# A helical minibinder against a luciferase-like monooxygenase

The starting design is a 63-residue minibinder that lays two helices against a luciferase-like monooxygenase from Nonomuraea.

Target sequence: MTERVKVGVVLPRPSDDPGEWLSDAVAFEAAGADALWVEHGAAPSLDPLTLTAALAALTYRSLLVVAVPEPSQPPVLATVERLSRGRLTLITGTTDVAGVGRWVSAAVPPGRAAWRETLRLAAERGDHGVLVPADPRLLDLLRNPDDPGGRHDLQLAQG

Starting design: MSSRSPWVELLYLAMRRLRESARDADADNDHGRHDDDGDDDAEEDAEEALELLSELIDQLLSQ

Structure prediction before any mutation:
């Protein structure tokens, strides 16, 4: 009721263009994403900690949540932890481990009204945050929060 | 060797982006270095991150 629901963005596997992947992640942080979620699921080709190291070096506010199948090499983990400066959270298996809070997946909303409803319902349920797949529509919603408190000058009619 | 590890390429790219980002923050910092000491430790933080990335690359390549 009094707490703002956090927004986590689930990053896709890097494509053939790792620069674009990095740029997208940085853009989500700049747009206000509270967490970047790095999953190991269907991406066995790259180690999630290595992906997270690149993110940690280029971000400075978002939580970095990475799912790892098992605790791997301590020196690599230690290096990523130092790069992340206290933003790193490792999860193994399903989420909601101590220290992560309750994060509930939500689909990319089709528009601003649906996005607000998603956040409102999450707040009513007491969720700590919502997880949304990275998507240009989400990025646009985050960049234009539409401050209903009077920022309708961004309604730009169009154009 | 089939392909150089894509993660090495990613980490090198991250280092390049980090240097560029630090230079942009530093663009207004061409003054005396004395006192600005930076509460913006952005330059120092970037150097530390570059060293850590370099170390990580070395560790991963030796595996």
């Amino acid at each position: 009721m009094t707490e703002r629901v956090k927004v986590g963005v689930v990053l896709p596997r890097p494509s053939d263009d790792p620069g674009e992947w990095l740029s997208d992640a940085v853009a989500f942080e700049a747009a206000g994403a509270d967490a970047l979620w790095v999953e190991h699921g269907a991406a066995p080709s790259l180690d999630p900690l290595t992906l997270t190291a690149a993110l940690a070096a280029l971000t400075y506010r978002s939580l970095l949540v990475v799912a790892v199948p098992e605790p791997s090499q301590p020196p690599v983990l230690a290096t990523v932890e130092r790069l992340s400066r206290g933003r790193l959270t490792l999860i193994t298996g399903t989420t909601d481990v101590a220290g992560v809070g309750r994060w509930v997946s939500a689909a990319v909303p089709p528009g601003r009204a649906a996005w607000r409803e998603t956040l409102r319902l999450a707040a009513e349920r007491g969720d700590h945050g919502v997880l949304v797949p990275a998507d240009p529509r989400l990025l646009d919603l985050l960049r234009n929060p539409d401050d209903p408190g009077g920022r309708h000058d961004l309604q730009l009619a169009q154009g | 060797m089939s392909s150089r590890s894509p993660w090495v390429e990613l980490l090198y790219l991250a280092m390049r982006r980090l240097r560029e980002s630090a230079r942009d923050a530093d663009a207004d910092n061409d003054h005396g270095r004395h006192d600005d000491d930076g509460d913006d430790d952005a330059e120092e933080d970037a150097e530390e991150a570059l060293e850590l990335l370099s170390e990580l690359i070395d560790q991963l390549l030796s595996q």

Binder helix 1 rests Pro6, Trp7, Leu10, Leu11, Leu13 and Ala14 on a largely nonpolar surface that includes the target's Leu22, Leu46, Thr50, Leu51 and Ala54. Helix 2 sets Leu52, Leu53 and Leu56 against the target's Ala57, Val76, Thr79, Arg82 and Leu83, while its Asp45 and Glu48 form salt bridges with target Arg85.

All structures and outcomes here are computed predictions, untested by experiment. Each trial mutates the best design so far and is compared with it.

## The contact faces of the two helices

Should alanine in place of Glu48, glutamine in place of Leu56 and tyrosine in place of Leu60 be carried forward?

Result: No; together they seem to undermine predicted binding severely. The model finds no reliable pose. Glu48 can no longer pair with target Arg85, a polar side chain replaces the leucine on target Val76, and position 60, which only grazed the target, grows bulkier. Any of these could be responsible.

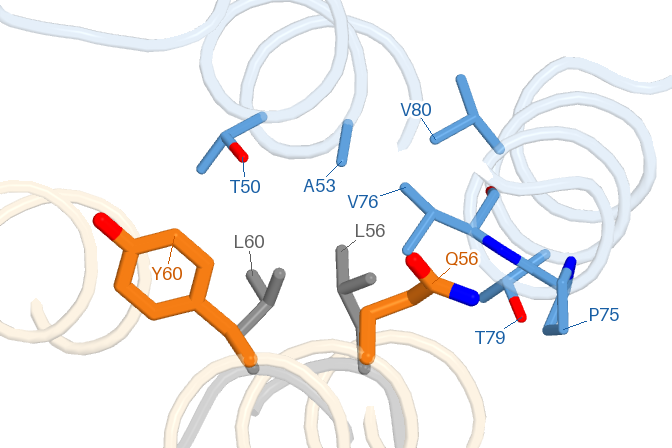
Gln56 and Tyr60, laid onto the earlier pose near target Thr50, Val76 and Thr79, with old side chains gray, new ones orange and target residues blue. These views use one predicted model apiece and draw its polar contacts as dashes; a bond that most other predictions lack is treated as absent in the text.

Could isoleucine in place of both Leu13 and Asp45 weaken the interaction?

Result: Unlikely; predicted binding stays similar, and neither is kept. Ile13 adds target Pro18 and Gly19 to the existing Leu22 contact. Ile45 lies against target Arg85 but cannot form a salt bridge, and binder Gln63 loses its hydrogen bond to target Gln73. Gains and losses may cancel.

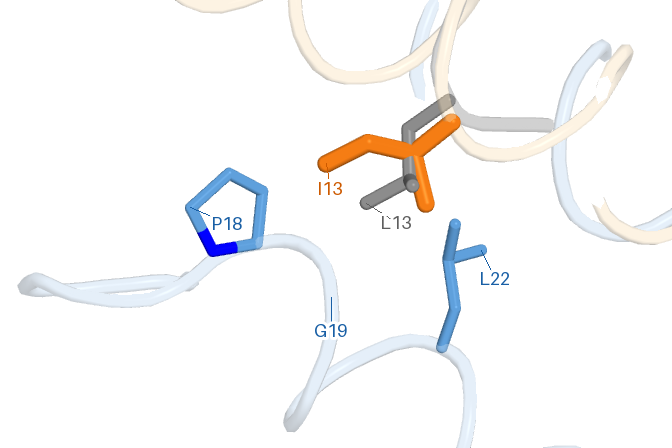
Isoleucine in place of Leu13, beside target Pro18, Gly19 and Leu22.

Does asparagine in place of Leu11 improve or worsen predicted binding?

Result: It worsens it greatly and is dropped. Leucine rests on target Thr50, whereas the variant has no dependable pose. Burying an amide without hydrogen-bond partners is costly, so this spot probably needs a nonpolar side chain.

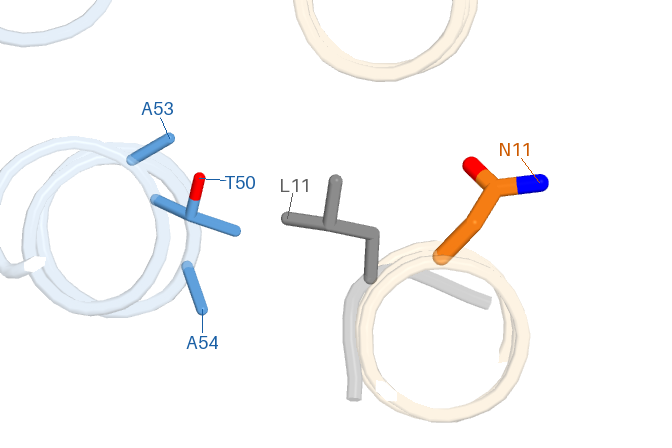
Asparagine in place of Leu11, laid onto the earlier pose near target Thr50, Ala53 and Ala54.

## Around the target's Ala57 and Leu83

How do histidine in place of Glu9 and lysine in place of Ala49 affect recognition of the target?

Result: Predicted recognition improves, making this the best design so far. Ala49 only brushed target Leu83. Lysine reaches across target Ala57 and Leu83 and hydrogen-bonds to the backbone of Ala56, Ala57 and Thr59, despite the like charge of nearby target Arg87. His9 just skims target Pro18, where glutamate had no steady contact. Lysine looks the likelier contributor, though it is not tested alone.

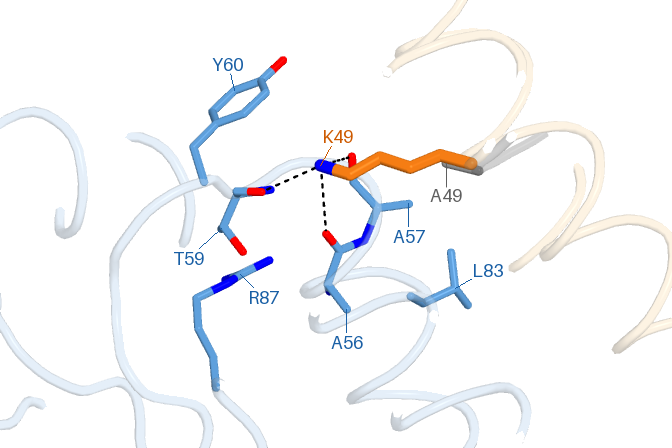
Lysine in place of Ala49, with target Ala56, Ala57, Thr59, Leu83 and Arg87.

Would tryptophan in place of Leu52 disrupt binding?

Result: No; modelled binding looks undisturbed, and leucine stays. The large ring keeps target Arg82 and Leu83 and trades Thr79 for Arg85. Flexible arginine side chains may leave room for the extra bulk.

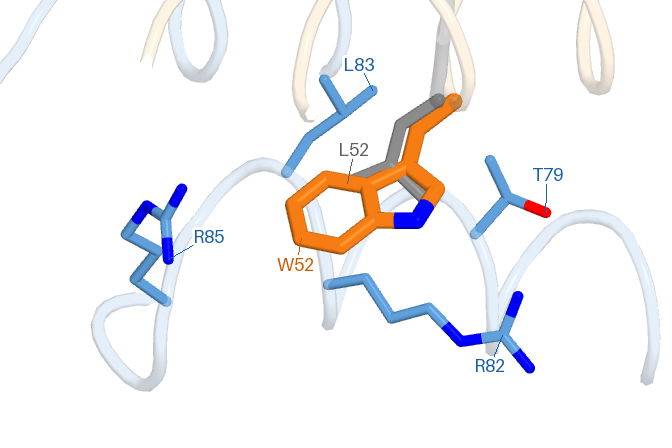
Tryptophan in place of Leu52, among target Thr79, Arg82, Leu83 and Arg85.

Should histidine in place of Leu53 be carried forward?

Result: No; predicted binding falls sharply. Leucine sits against target Ala57 and Leu83, and with histidine the model settles on no convincing pose. A rigid, polar ring probably fits poorly against these nonpolar side chains.

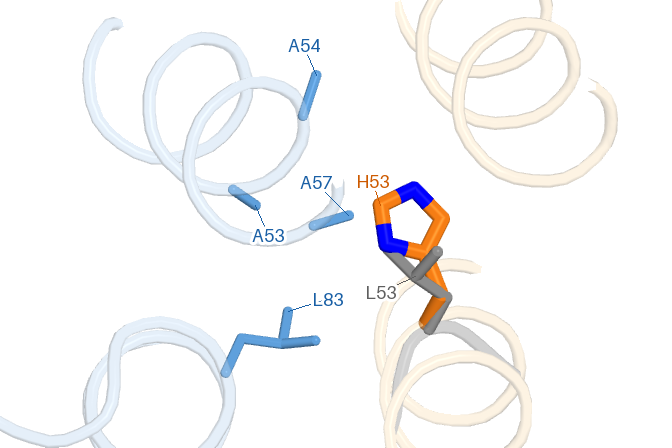
Histidine in place of Leu53, near target Ala53, Ala54, Ala57 and Leu83.

## Helix 1 and its neighbours

Could leucine in place of Trp7 weaken the interaction?

Result: Unlikely; it is predicted to strengthen it, and this becomes the best design so far. In the preceding design, tryptophan rests only on target Thr50, while the smaller leucine reaches Leu46, Thr50 and Leu51. Binder Leu10 and Leu13 also gain target Trp21 and Pro18 respectively, although binder Gln59 loses target Pro75 and Thr79. Leucine may let helix 1 seat more snugly.

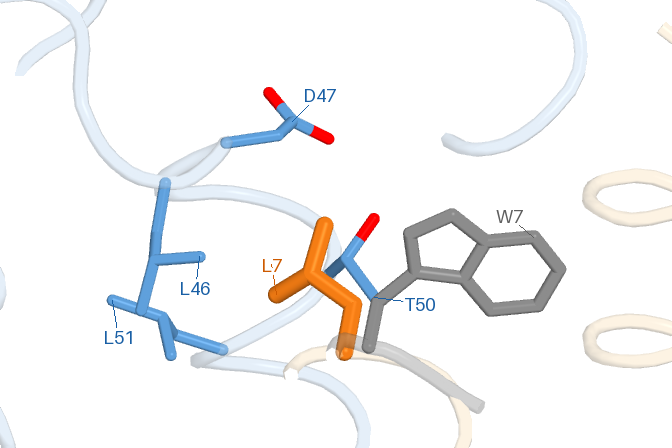
Leucine in place of Trp7, against target Leu46, Thr50 and Leu51.

Do serine in place of Met1, glutamine in place of Ser3 and tyrosine in place of Ser21 improve or worsen predicted binding?

Result: Neither; the set looks neutral and is not kept. Position 1 makes no steady contact either way. Gln3 hydrogen-bonds to the backbone of target Ser45 and Tyr21 leans on target Leu58, where both serines made only glancing contact. Such peripheral additions apparently count for little.

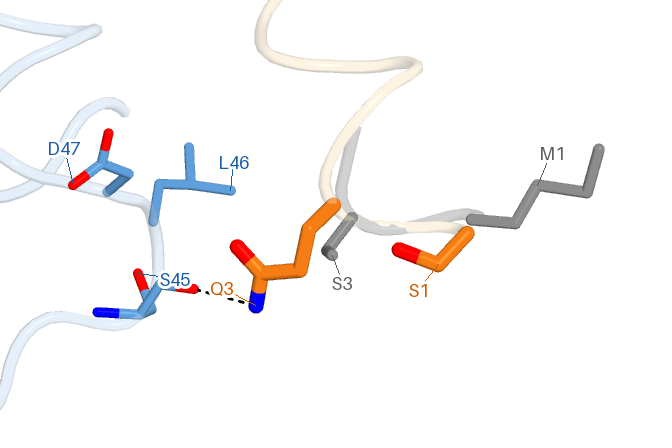
Glutamine in place of Ser3 and serine in place of Met1, with target Ser45, Leu46 and Asp47.

What does threonine in place of Arg17 do to recognition?

Result: Predicted recognition is essentially the same, and arginine stays. Threonine keeps the contact with target Leu58 but gives up hydrogen bonds to target Ser23 and the Gly19 backbone. Those bonds may be worth little because water can replace them.

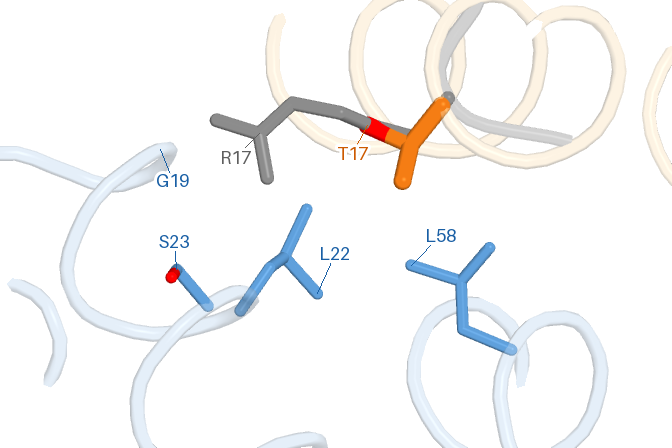
Threonine in place of Arg17, near target Gly19, Ser23 and Leu58.

Would alanine in place of Leu7 and phenylalanine in place of Leu52 disrupt binding?

Result: Yes, predicted binding weakens, and the pair is dropped. Ala7 retains only target Thr50, and binder Leu10 loses target Trp21. Phe52 keeps target Arg82 and Leu83 but loses Thr79, while binder Glu55 gains a salt bridge to Arg82. Since position 52 tolerated tryptophan, the lost packing at position 7 is the likelier cause.

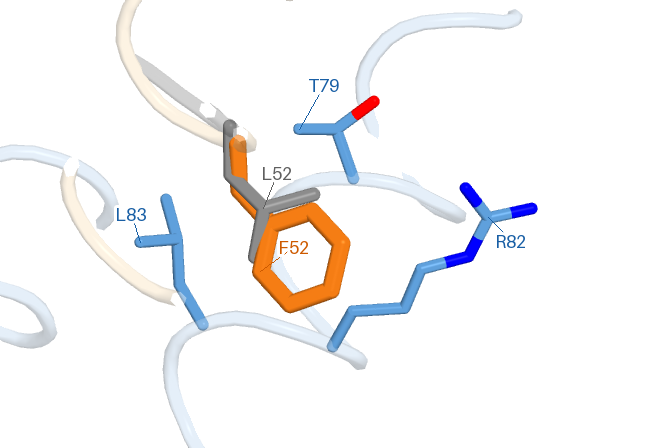
Phenylalanine in place of Leu52, beside target Thr79, Arg82 and Leu83.

Should arginine in place of Leu13 be carried forward?

Result: It is optional; predicted binding seems unaffected, so leucine stays. Arginine exchanges packing on target Pro18 and Leu22 for a salt bridge with target Asp17. Binder Arg17 loses its bond to target Gly19, and binder Leu53 its contact with target Leu83. Position 13 seems exposed enough to accept either chemistry.

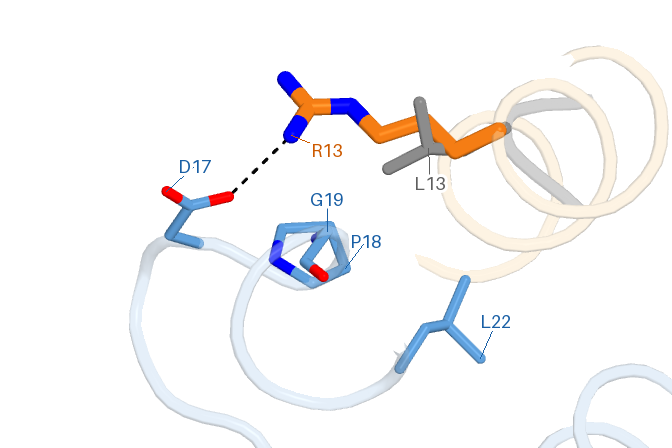
Arginine in place of Leu13, with target Asp17, Pro18 and Leu22.

Could isoleucine in place of Leu10, arginine in place of Met15 and leucine in place of Arg17 weaken the interaction?

Result: Unlikely; it is expected to stay similar, and the set is not kept. Ile10 holds target Leu22 and Leu51, swapping Trp21 and Ala54 for Pro18. Position 15 has no steady contact before or after. Leu17, like threonine earlier, keeps only target Leu58, again suggesting that arginine's hydrogen bonds are dispensable.

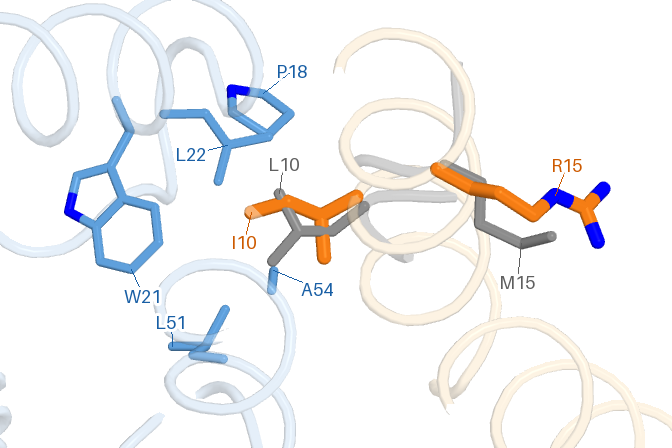
Isoleucine in place of Leu10 and arginine in place of Met15, with target Pro18, Trp21, Leu22 and Leu51.

## The core and rim of the interface

Do glutamate in place of Leu7, leucine in place of Glu48 and phenylalanine in place of Leu53 improve or worsen predicted binding?

Result: They worsen it greatly and are dropped. Glu7 hydrogen-bonds to the backbone of target Asp47, but loses target Leu51 and puts a negative charge beside that aspartate. Leu48 forfeits the salt bridge to target Arg85. Phe53 adds target Ala53 to the Ala57 and Leu83 contacts, yet may crowd the site. The blame cannot be divided.

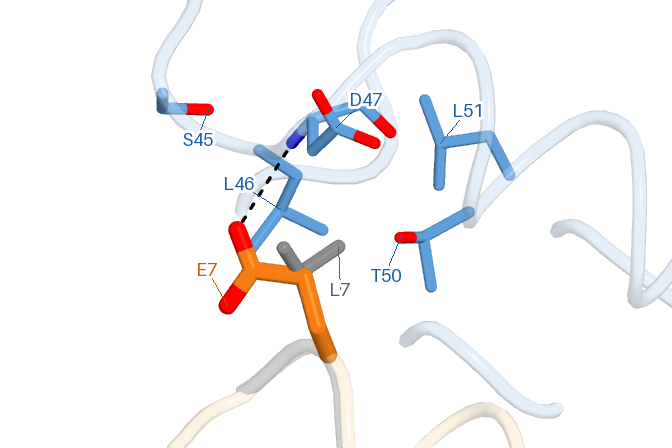
Glutamate in place of Leu7, near target Leu46, Asp47, Thr50 and Leu51.

How does asparagine in place of His9 affect recognition?

Result: Modelled recognition looks unchanged, and histidine stays. Only a faint contact with target Pro18 disappears. This supports the inference that Lys49 supplied the gain when it arrived with His9.

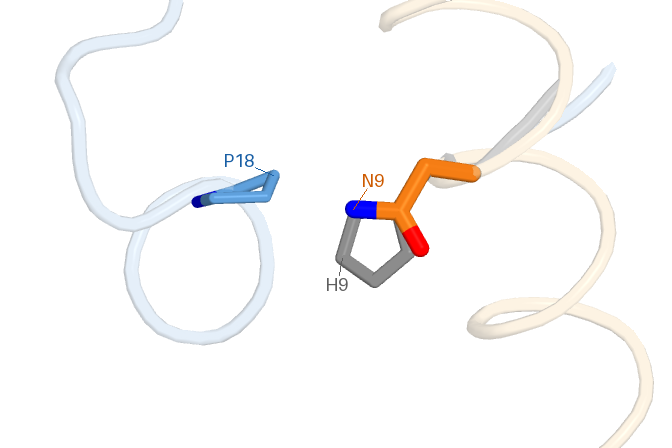
Asparagine in place of His9, near target Pro18.

Would isoleucine in place of Leu10, arginine in place of Lys49 and tyrosine in place of Gln59 disrupt binding?

Result: No, they enhance predicted binding, giving a new best design so far. Ile10 trades target Trp21 and Ala54 for Pro14 and Pro18. Arg49 bonds to the backbone of target Ala56, Ala57 and Thr59 and adds contact with Tyr60, despite nearby Arg85 and Arg87. Tyr59 covers target Pro75 and Val76, which glutamine only grazed, and hydrogen-bonds to target Gln73. Ile10 appeared earlier in a neutral set, which points toward the other two, but none is isolated.

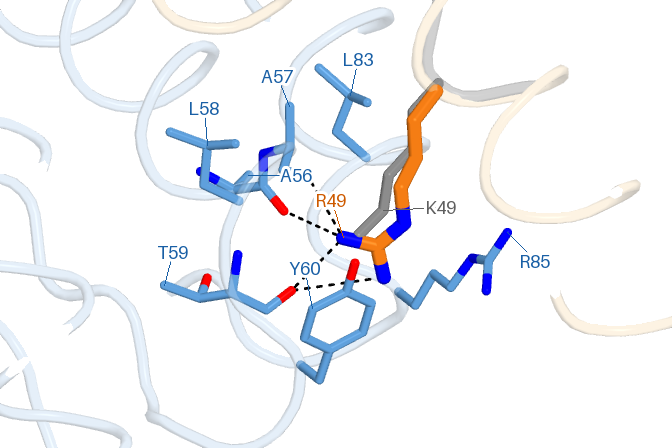
Arginine in place of Lys49, with target Ala56, Ala57, Thr59, Tyr60 and Leu83.

Should asparagine in place of Leu60 be carried forward?

Result: It is optional; predicted binding seems unaffected, and leucine stays. Both side chains scarcely reach target Thr50, which probably explains why polarity matters little here.

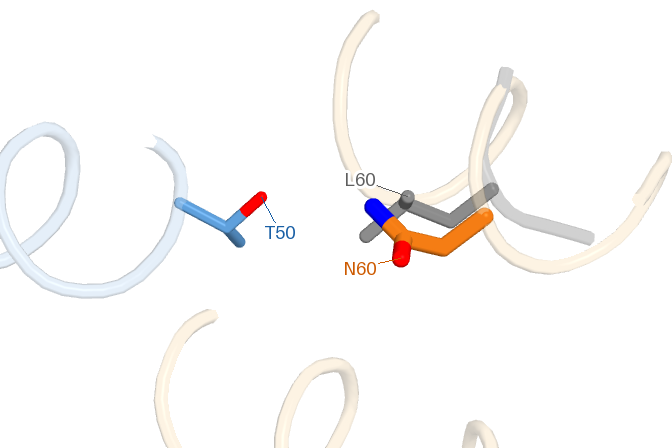
Asparagine in place of Leu60, near target Thr50.

## The whole interface

The best design overall carries Leu7, His9, Ile10, Arg49 and Tyr59. It is predicted to bind far better than the starting design, with a confidently modelled interface.

Final design: MSSRSPLVHILYLAMRRLRESARDADADNDHGRHDDDGDDDAEEDAEERLELLSELIDYLLSQ

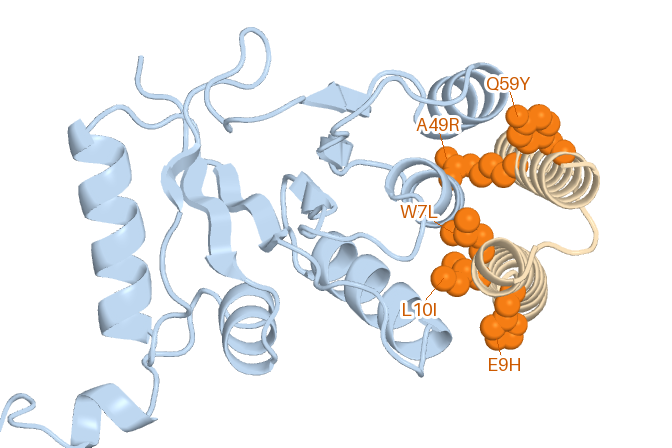
The final complex, with the target pale blue, the binder pale orange and side chains that differ from the start as orange spheres.

The predictions favor an aliphatic core, with binder Leu7, leucine or isoleucine at 10, and Leu11 covering target Leu22, Leu46, Thr50, Leu51 and Ala54, and binder Leu53 on target Ala57. They also favor a long hydrogen-bond donor at binder position 49, reaching the target backbone from Ala56 to Thr59. Tyr59 over target Pro75 and Val76 belongs to the best combination. Binder Glu48 and Leu56 are prudent to keep, although they were changed only in groups.

Binder positions 9, 13, 17, 45, 52 and 60 tolerate the substitutions tried. The predictions argue against polar side chains at 11 and 53, against tryptophan at 7 and, less certainly, against alanine or an acid at 7 and phenylalanine at 53.